# Pairing a helical minibinder with a ricin B lectin domain

The site on this ricin B lectin domain-containing protein from Streptosporangiaceae poses a problem of mixed chemistry. A tryptophan, an isoleucine and prolines offer greasy surface, while charged side chains and backbone groups lie close beside them. A binder has to cover the former without leaving the latter short of polar partners.

Target sequence: MKLRQKLLAGAALLALGTLVPINTANASPLAGCSPITPQWMNFANNTPVHSSYSGSSDVIGYISTPKIIEASCISTAGNQWWKFDMGARYAYVYDGYRIPL

Starting binder, 77 residues: SDEDEARDAEMRDLIRRLRIFIRLARRYRERGEIDAPIRRQLRIGIRIARIAKAESAPKFHPDFSEAIDQLEELEAS

Predicted complex (target, then binder):
């Protein structure tokens, strides 16, 4: 068995592995942010808002009045978050704090 | 007090957001794109502004009244 044949066999195995991960990556559309038509939402008084759509991300402020939501964001854990403009930066709020308008 | 200052800041933020939504809705109207979803958000904005006006200090009332008038004009258009 010459070195060329071993390299070709190795290349074929790598090509198969590459194809499988690419296909499975397209099957997980839930995590991330999707822009939405802007809409009003309300949240419990003094609701913490975060620097990202994750409970482990920094709390950057607290809100008590309705906000205009610009995106729906799903965390890697599958939790619903809402993105809004906080002025100096975007902020993210957990859906569990949402209350009726 | 600190609580009064925080409430005033939230009222100023709400007035700012009402004004942002008014500008957005005007752009939708310029394109002929005010549809049922946008009209629903205009009606919600009107209700928010009326409740906030009733709960706010008198110094904020002119800003809320102006926002209400502008939102109602857009909703009716």

All structures and effects on binding described here are computational predictions, not measurements.

At the outset, binder helix 1 lies across the target's Trp40, Lys67 and Ile68, while helix 2 meets Trp40, Pro66 and Leu101. Each step is made on, and compared with, the parent sequence, meaning the best design up to that point. Substitutions always refer to the binder.

## The two helices around the target's Trp40

Step 1. With E10D/F21P/R47E, the binder may well bind the target far less avidly. In the parent, Glu10 pairs with the target's Thr65 and Lys67, Phe21 rests on its Trp40 and Ile68, and Arg47 grazes its Leu101. The variant has no reliable docked position. A proline inside helix 1 is a likely culprit, since it cannot donate a helical hydrogen bond, but the three substitutions cannot be separated. None is kept.

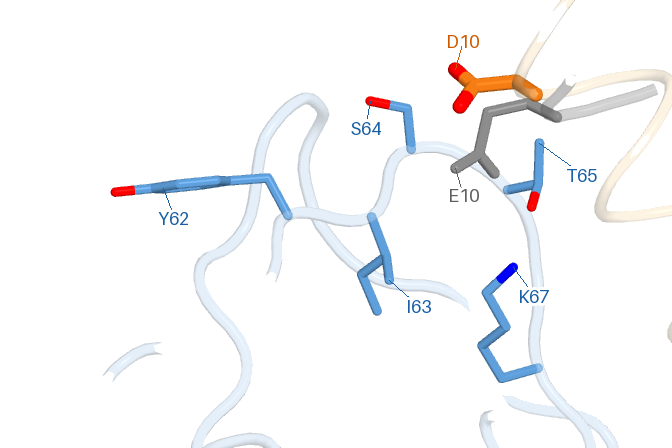
E10D beside target Tyr62, Thr65 and Lys67, with the old side chain in gray, the new one in orange and target residues in blue. These views use one predicted model apiece and draw its polar contacts as dashes; some don't hold up in repeat predictions, and the text doesn't count them.

Step 2. With L18D, the predicted affinity stays about where it was. Leu18 lies against the target's Trp40, which the aspartate hardly reaches. Binder Phe21 also leaves Trp40, while binder Asp13 and Leu14 gain contacts with target Thr65, and binder Tyr28 with target Pro38. These may compensate, or Leu18 may simply contribute little. The parent sequence stands.

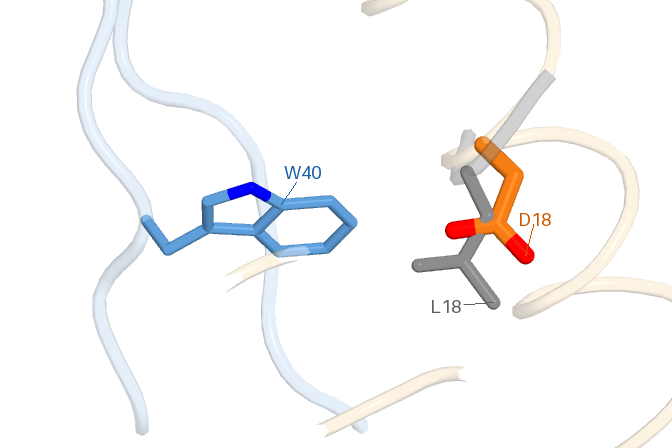
L18D next to target Trp40.

Step 3. When introduced into this binder, I48Y is predicted to impair binding severely. Ile48 in helix 2 touches the target's Trp40, Pro66 and Leu101. Tyrosine keeps the last two but loses Trp40, although binder Gln41 gains a backbone hydrogen bond with that residue. The long, flat ring probably fits poorly where a compact aliphatic group meets the indole. Ile48 stays.

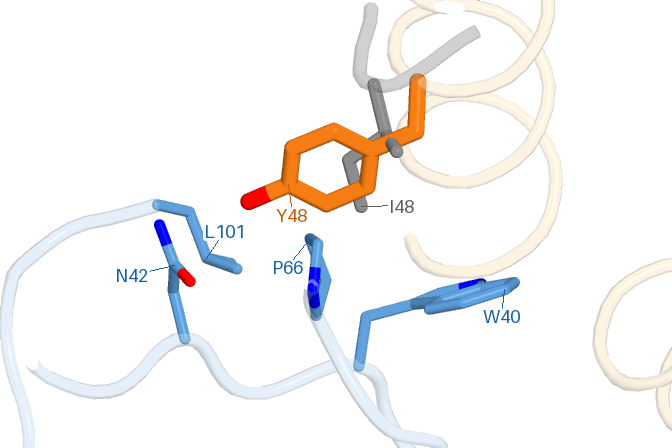
I48Y among target Trp40, Asn42, Pro66 and Leu101.

## Helix 2 and the hydrophobic face of helix 1

Step 4. The status of A49G is computed affinity improved over the parent sequence. Neither alanine nor glycine at this helix 2 position has a lasting contact with the target. The changes appear on helix 1, where Asp13 gains a hydrogen bond to target Thr65, and Leu14 settles against target Thr65 and Pro66. Removing a methyl group might let the helices sit differently, but the contacts do not establish a cause. A49G is carried forward.

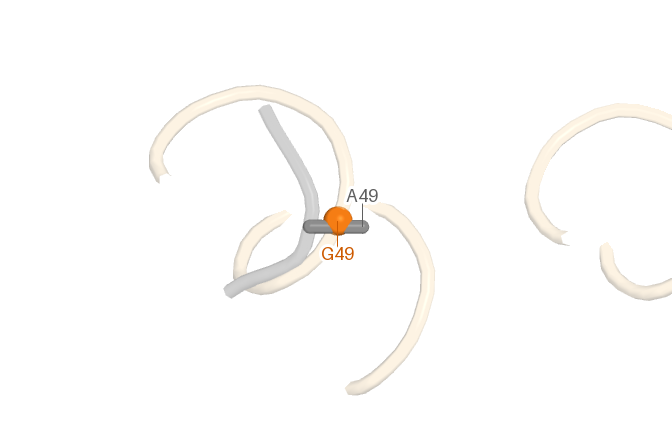
A49G, with no target residue near enough to be drawn.

Step 5. The way I read the prediction, F21Q/P62A/E75L is a gain for binding. Phe21 covers the target's Pro38, Trp40 and Ile68. Glutamine gives up Pro38, still lies against the other two, and adds a hydrogen bond to Trp40, whose ring carries a polar NH. Positions 62 and 75, in helix 3, make no sustained target contact before or after.

Nearby, binder Arg16 and Arg23 form salt bridges with target Asp85, and binder Ile20 moves from target Ile68 to Asp85. Binder Leu14 loses target Pro66, and binder Gln41 loses a backbone hydrogen bond with target Trp40. F21Q is the most direct explanation for the gain, though it is not tested alone. All three substitutions join the parent sequence.

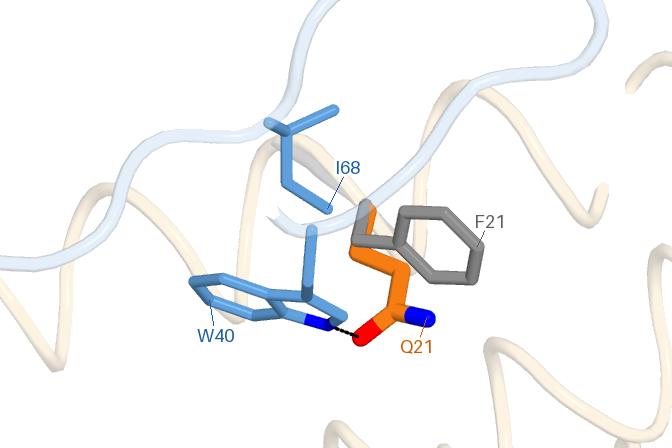
F21Q with target Trp40 and Ile68, the old binder laid onto the new pose.

Step 6. The modelled effect of M11E/Y28Q/I48L on target engagement is a reduction. Met11 touches the target's Leu3, a contact that glutamate does not keep. Tyr28 lies on the target's Pro38, which glutamine only brushes. Leucine at 48 meets target Trp40, as isoleucine does. The two lost nonpolar contacts could account for the decline, but so could the altered shape at 48. The set is discarded.

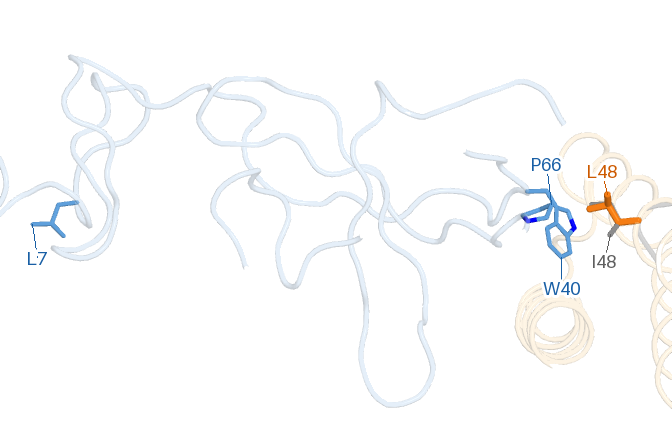
I48L near target Leu7, Trp40 and Pro66.

## The edges of the site

Step 7. With E55P, the binder may well bind the target much as before. Glu55 in helix 2 touches the target's Leu3 and forms a salt bridge with its Lys6. Proline holds neither, while binder Arg16 gains a hydrogen bond to the backbone of target Met86. The contact with the target's N-terminal segment appears dispensable. The parent is unchanged.

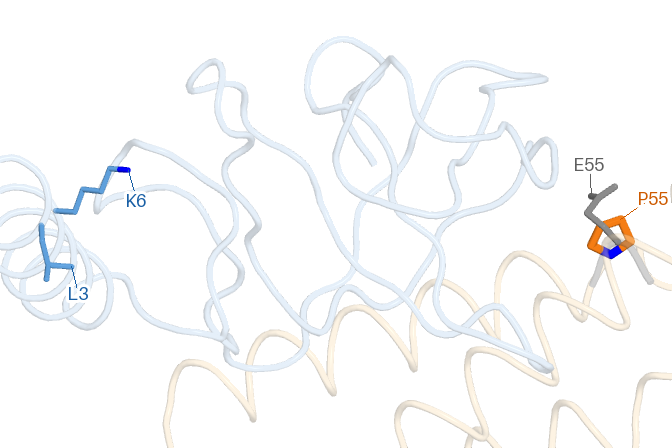
E55P beside target Leu3 and Lys6.

Step 8. With D13E, the predicted affinity falls. Asp13 both hydrogen-bonds to the target's Thr65 and pairs with its Lys67. Glutamate, one methylene longer, keeps only the salt bridge, and binder Arg16 also loses its bridge to target Asp85. The cost may come from these losses together in this parent, so it cannot be assigned to the Thr65 bond alone. Asp13 is retained.

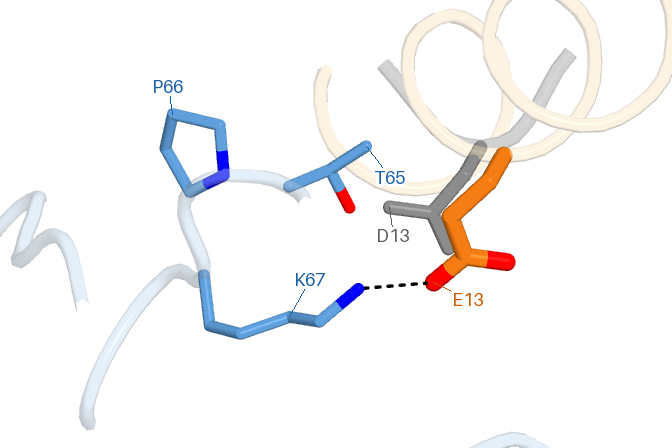
D13E facing target Thr65, Pro66 and Lys67.

Step 9. When introduced into this binder, E55A has no appreciable predicted effect on binding. Like proline, alanine gives up the contacts with target Leu3 and Lys6, this time with no gain elsewhere. That strengthens the inference that this salt bridge adds little, as is common for exposed ion pairs. E55A is not adopted.

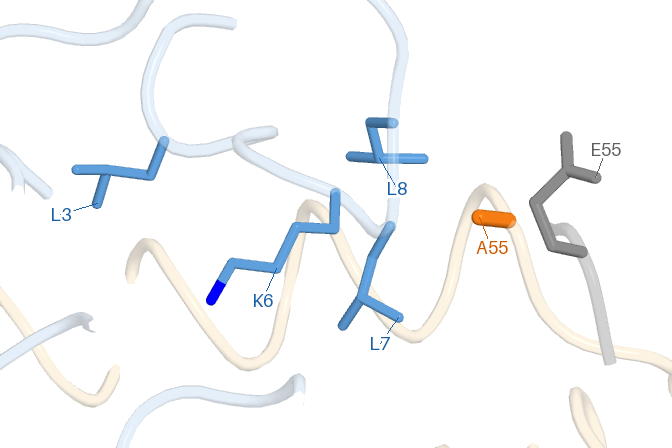
E55A near target Leu3, Lys6, Leu7 and Leu8.

Step 10. The status of L24P/Q41R/E55V is computed affinity greatly diminished versus the parent sequence. Leu24 normally rests on the target's Pro38 and Glu70, Gln41 touches its Gln39 and bonds to the Trp40 backbone, and Glu55 reaches its Leu3 and Lys6. No trustworthy complex emerges for the variant. Since position 55 tolerates two other replacements, suspicion falls on the proline in helix 1 or the bulkier, charged arginine at 41. All three are dropped.

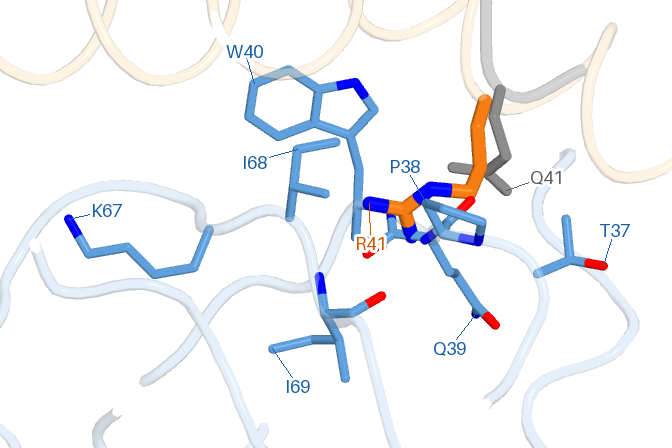
Q41R near target Pro38, Gln39, Trp40 and Ile68, the variant laid onto the earlier design's pose.

Step 11. As I read the model, I44V is a non-event for binding. Ile44 touches the target's Leu14, Trp40 and Leu101. The smaller valine keeps only Trp40, while binder Ile20 regains target Ile68. The outer contacts of position 44 seem expendable, at least with the tryptophan still covered. Ile44 remains.

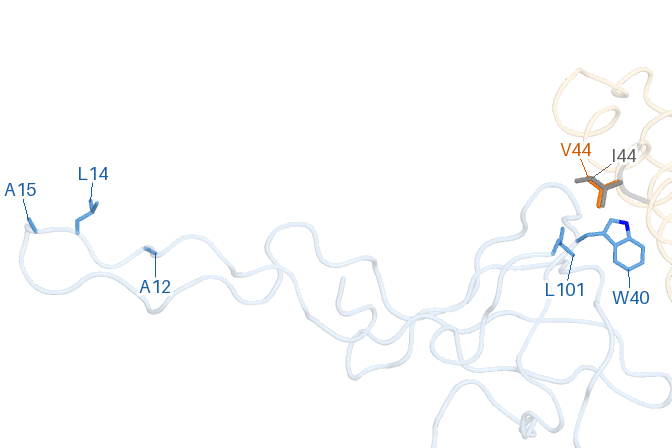
I44V among target Leu14, Trp40 and Leu101.

## Helix 1 along the target's Thr65 to Glu70

Step 12. The modelled effect of R17Q on target engagement is an improvement. Arg17 lies against the target's Trp40 and Lys67 and bonds to its Asp85 backbone, but it also puts a positive charge next to that lysine. Glutamine preserves these contacts, removes the like-charge pairing and adds a hydrogen bond to the backbone of target Ile68. Binder Ile20 picks up Ile68 too, while binder Arg16 loses its salt bridge with Asp85.

A neutral amide can both donate and accept hydrogen bonds, which plausibly suits a spot lined by backbone groups and bordered by a lysine. R17Q enters the parent sequence.

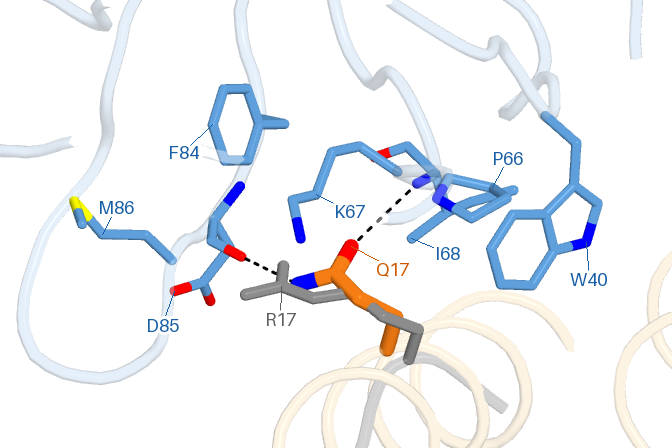
R17Q among target Trp40, Lys67, Ile68 and Asp85.

Step 13. With L14R, the binder may well bind the target about as avidly as before. Arginine touches the target's Thr65 just as leucine does, presumably through its aliphatic stem. The hydrogen bond to Thr65 passes from binder Asp13 to Glu10, and binder Arg16 reaches target Met86 and Gly87. This position seems open enough to accommodate a charge. The parent keeps Leu14.

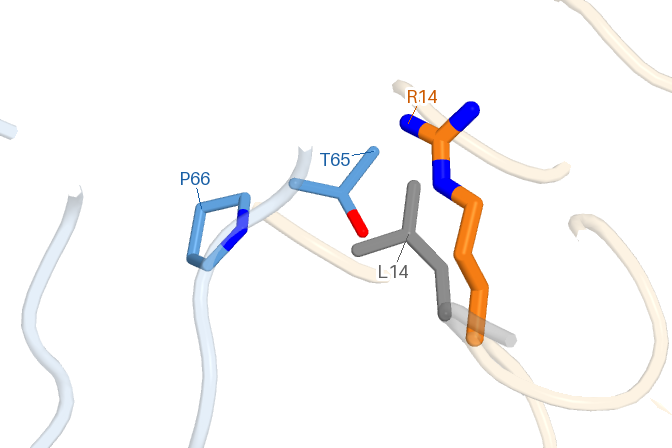
L14R beside target Thr65 and Pro66.

Step 14. With L24I, the predicted affinity holds roughly steady. Both isomers rest on the target's Pro38 and Glu70, suggesting that this patch accepts aliphatic bulk with either branching pattern. The substitution is not carried forward.

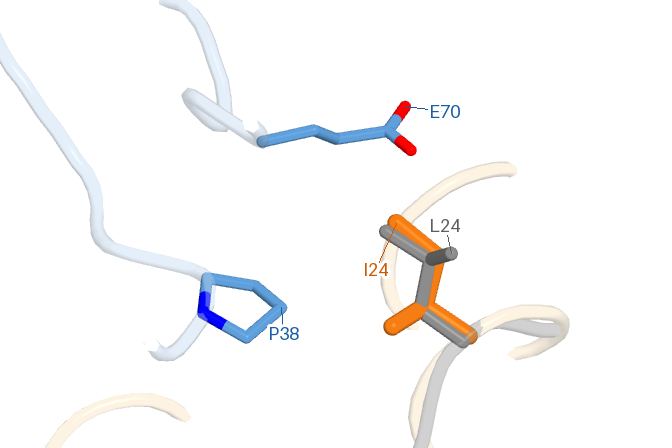
L24I against target Pro38 and Glu70.

Step 15. When introduced into this binder, L14F is expected to leave binding essentially unaltered. Phenylalanine extends the contact from the target's Thr65 to its Trp40 and Pro66, but binder Asp13 loses its links to both Thr65 and Lys67. Added packing may be offsetting lost polar bonds. Leucine again stays.

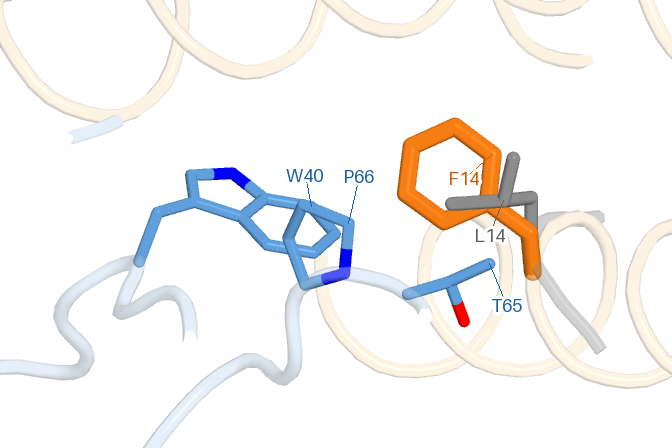
L14F with target Trp40, Thr65 and Pro66.

## Charged side chains around the rim

Step 16. The status of R40K is computed affinity retained from the parent sequence. Neither side chain at this helix 2 position engages the target consistently, and the charge is conserved. Binder Ile44 gains a contact with target Leu101, to no evident benefit. The parent stands.

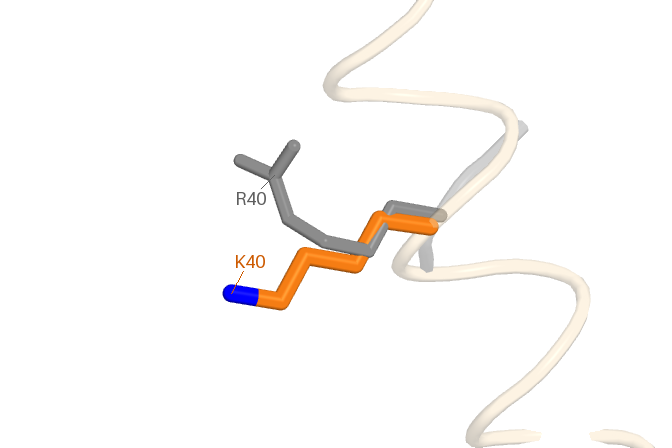
R40K, with no target residue within drawing range.

Step 17. My reading of the prediction is that D13E, now on the parent carrying Gln17, is neutral for binding. Glutamate again keeps the salt bridge to target Lys67 and loses the bond to Thr65. This time binder Arg16 gains a salt bridge with target Asp85 and hydrogen bonds to the Asp85 and Met86 backbone. That may explain the contrast with step 8, and it suggests that the effect of D13E depends on its neighbors. Asp13 is kept.

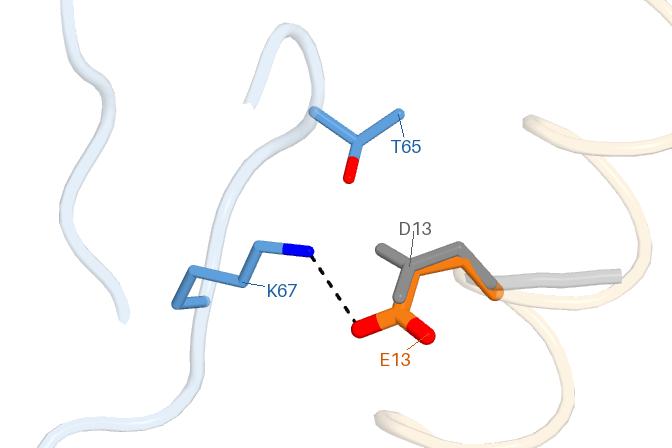
D13E beside target Thr65 and Lys67.

Step 18. The modelled effect of R16G/L18S/P37R on target engagement is negligible. Arg16 only skims the target's Met86 and Gly87, and glycine makes no lasting contact. Serine at 18 largely withdraws from target Trp40, and position 37 barely reaches target Thr37 as either residue. Binder Asp13 also loses its bonds to target Thr65 and Lys67. That all this is tolerated suggests the interface rests mainly on other contacts. The set is not adopted.

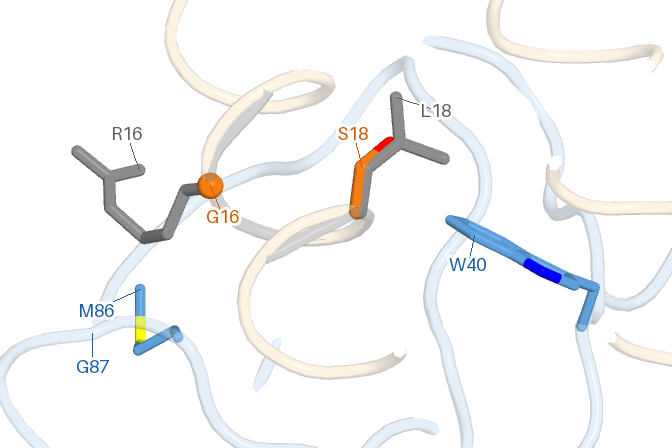
L18S and R16G with target Trp40, Met86 and Gly87.

## The whole interface

The best design is the parent sequence from step 12, carrying R17Q/F21Q/A49G/P62A/E75L. It is predicted to bind far better than the starting binder, and its interface is modelled with confidence.

Final binder: SDEDEARDAEMRDLIRQLRIQIRLARRYRERGEIDAPIRRQLRIGIRIGRIAKAESAPKFHADFSEAIDQLEELLAS

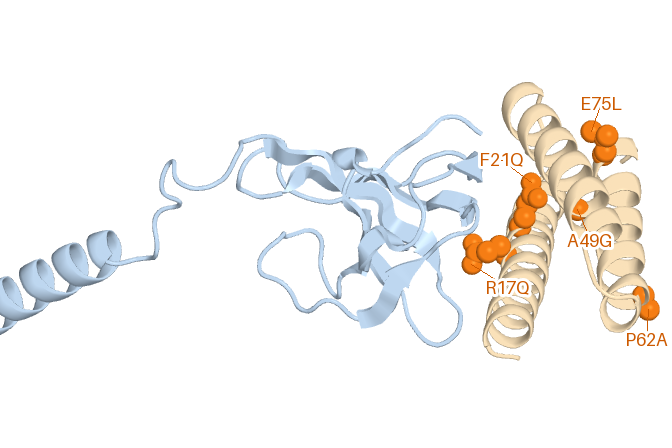
The final complex, with the target in pale blue, the binder in pale orange and side chains that differ from the start as orange spheres.

## What this target wants

The predictions favor a binder that surrounds the target's Trp40 with both amide and aliphatic side chains. At binder position 17, neutral glutamine bonds to the target's Ile68 and Asp85 backbone without opposing Lys67. Glutamine at 21 both covers and hydrogen-bonds to Trp40, though its benefit is seen only alongside two helix 3 substitutions. From helix 2, Gln41 bonds to the Trp40 backbone, while compact aliphatic residues cover the ring, with isoleucine or valine at 44 and isoleucine at 48. Glycine at 49 is favored for reasons that remain unclear.

Around this center, the favored design places leucine at 24, where isoleucine serves equally, and tyrosine at 28 over the target's Pro38. Binder Ile20 lies on target Ile68, and binder Arg23 pairs with target Asp85. Aspartate is the safer acid at 13, although its bonds can be lost without a predicted penalty. Binder positions 14, 18 and 55 accept varied chemistry, and 40 takes either arginine or lysine.

The predictions argue against tyrosine at 48 and a positive charge at 17 beside the target's Lys67. Proline within helix 1 is also best avoided, since both variants containing one lose a reliable pose, though each carries other substitutions as well.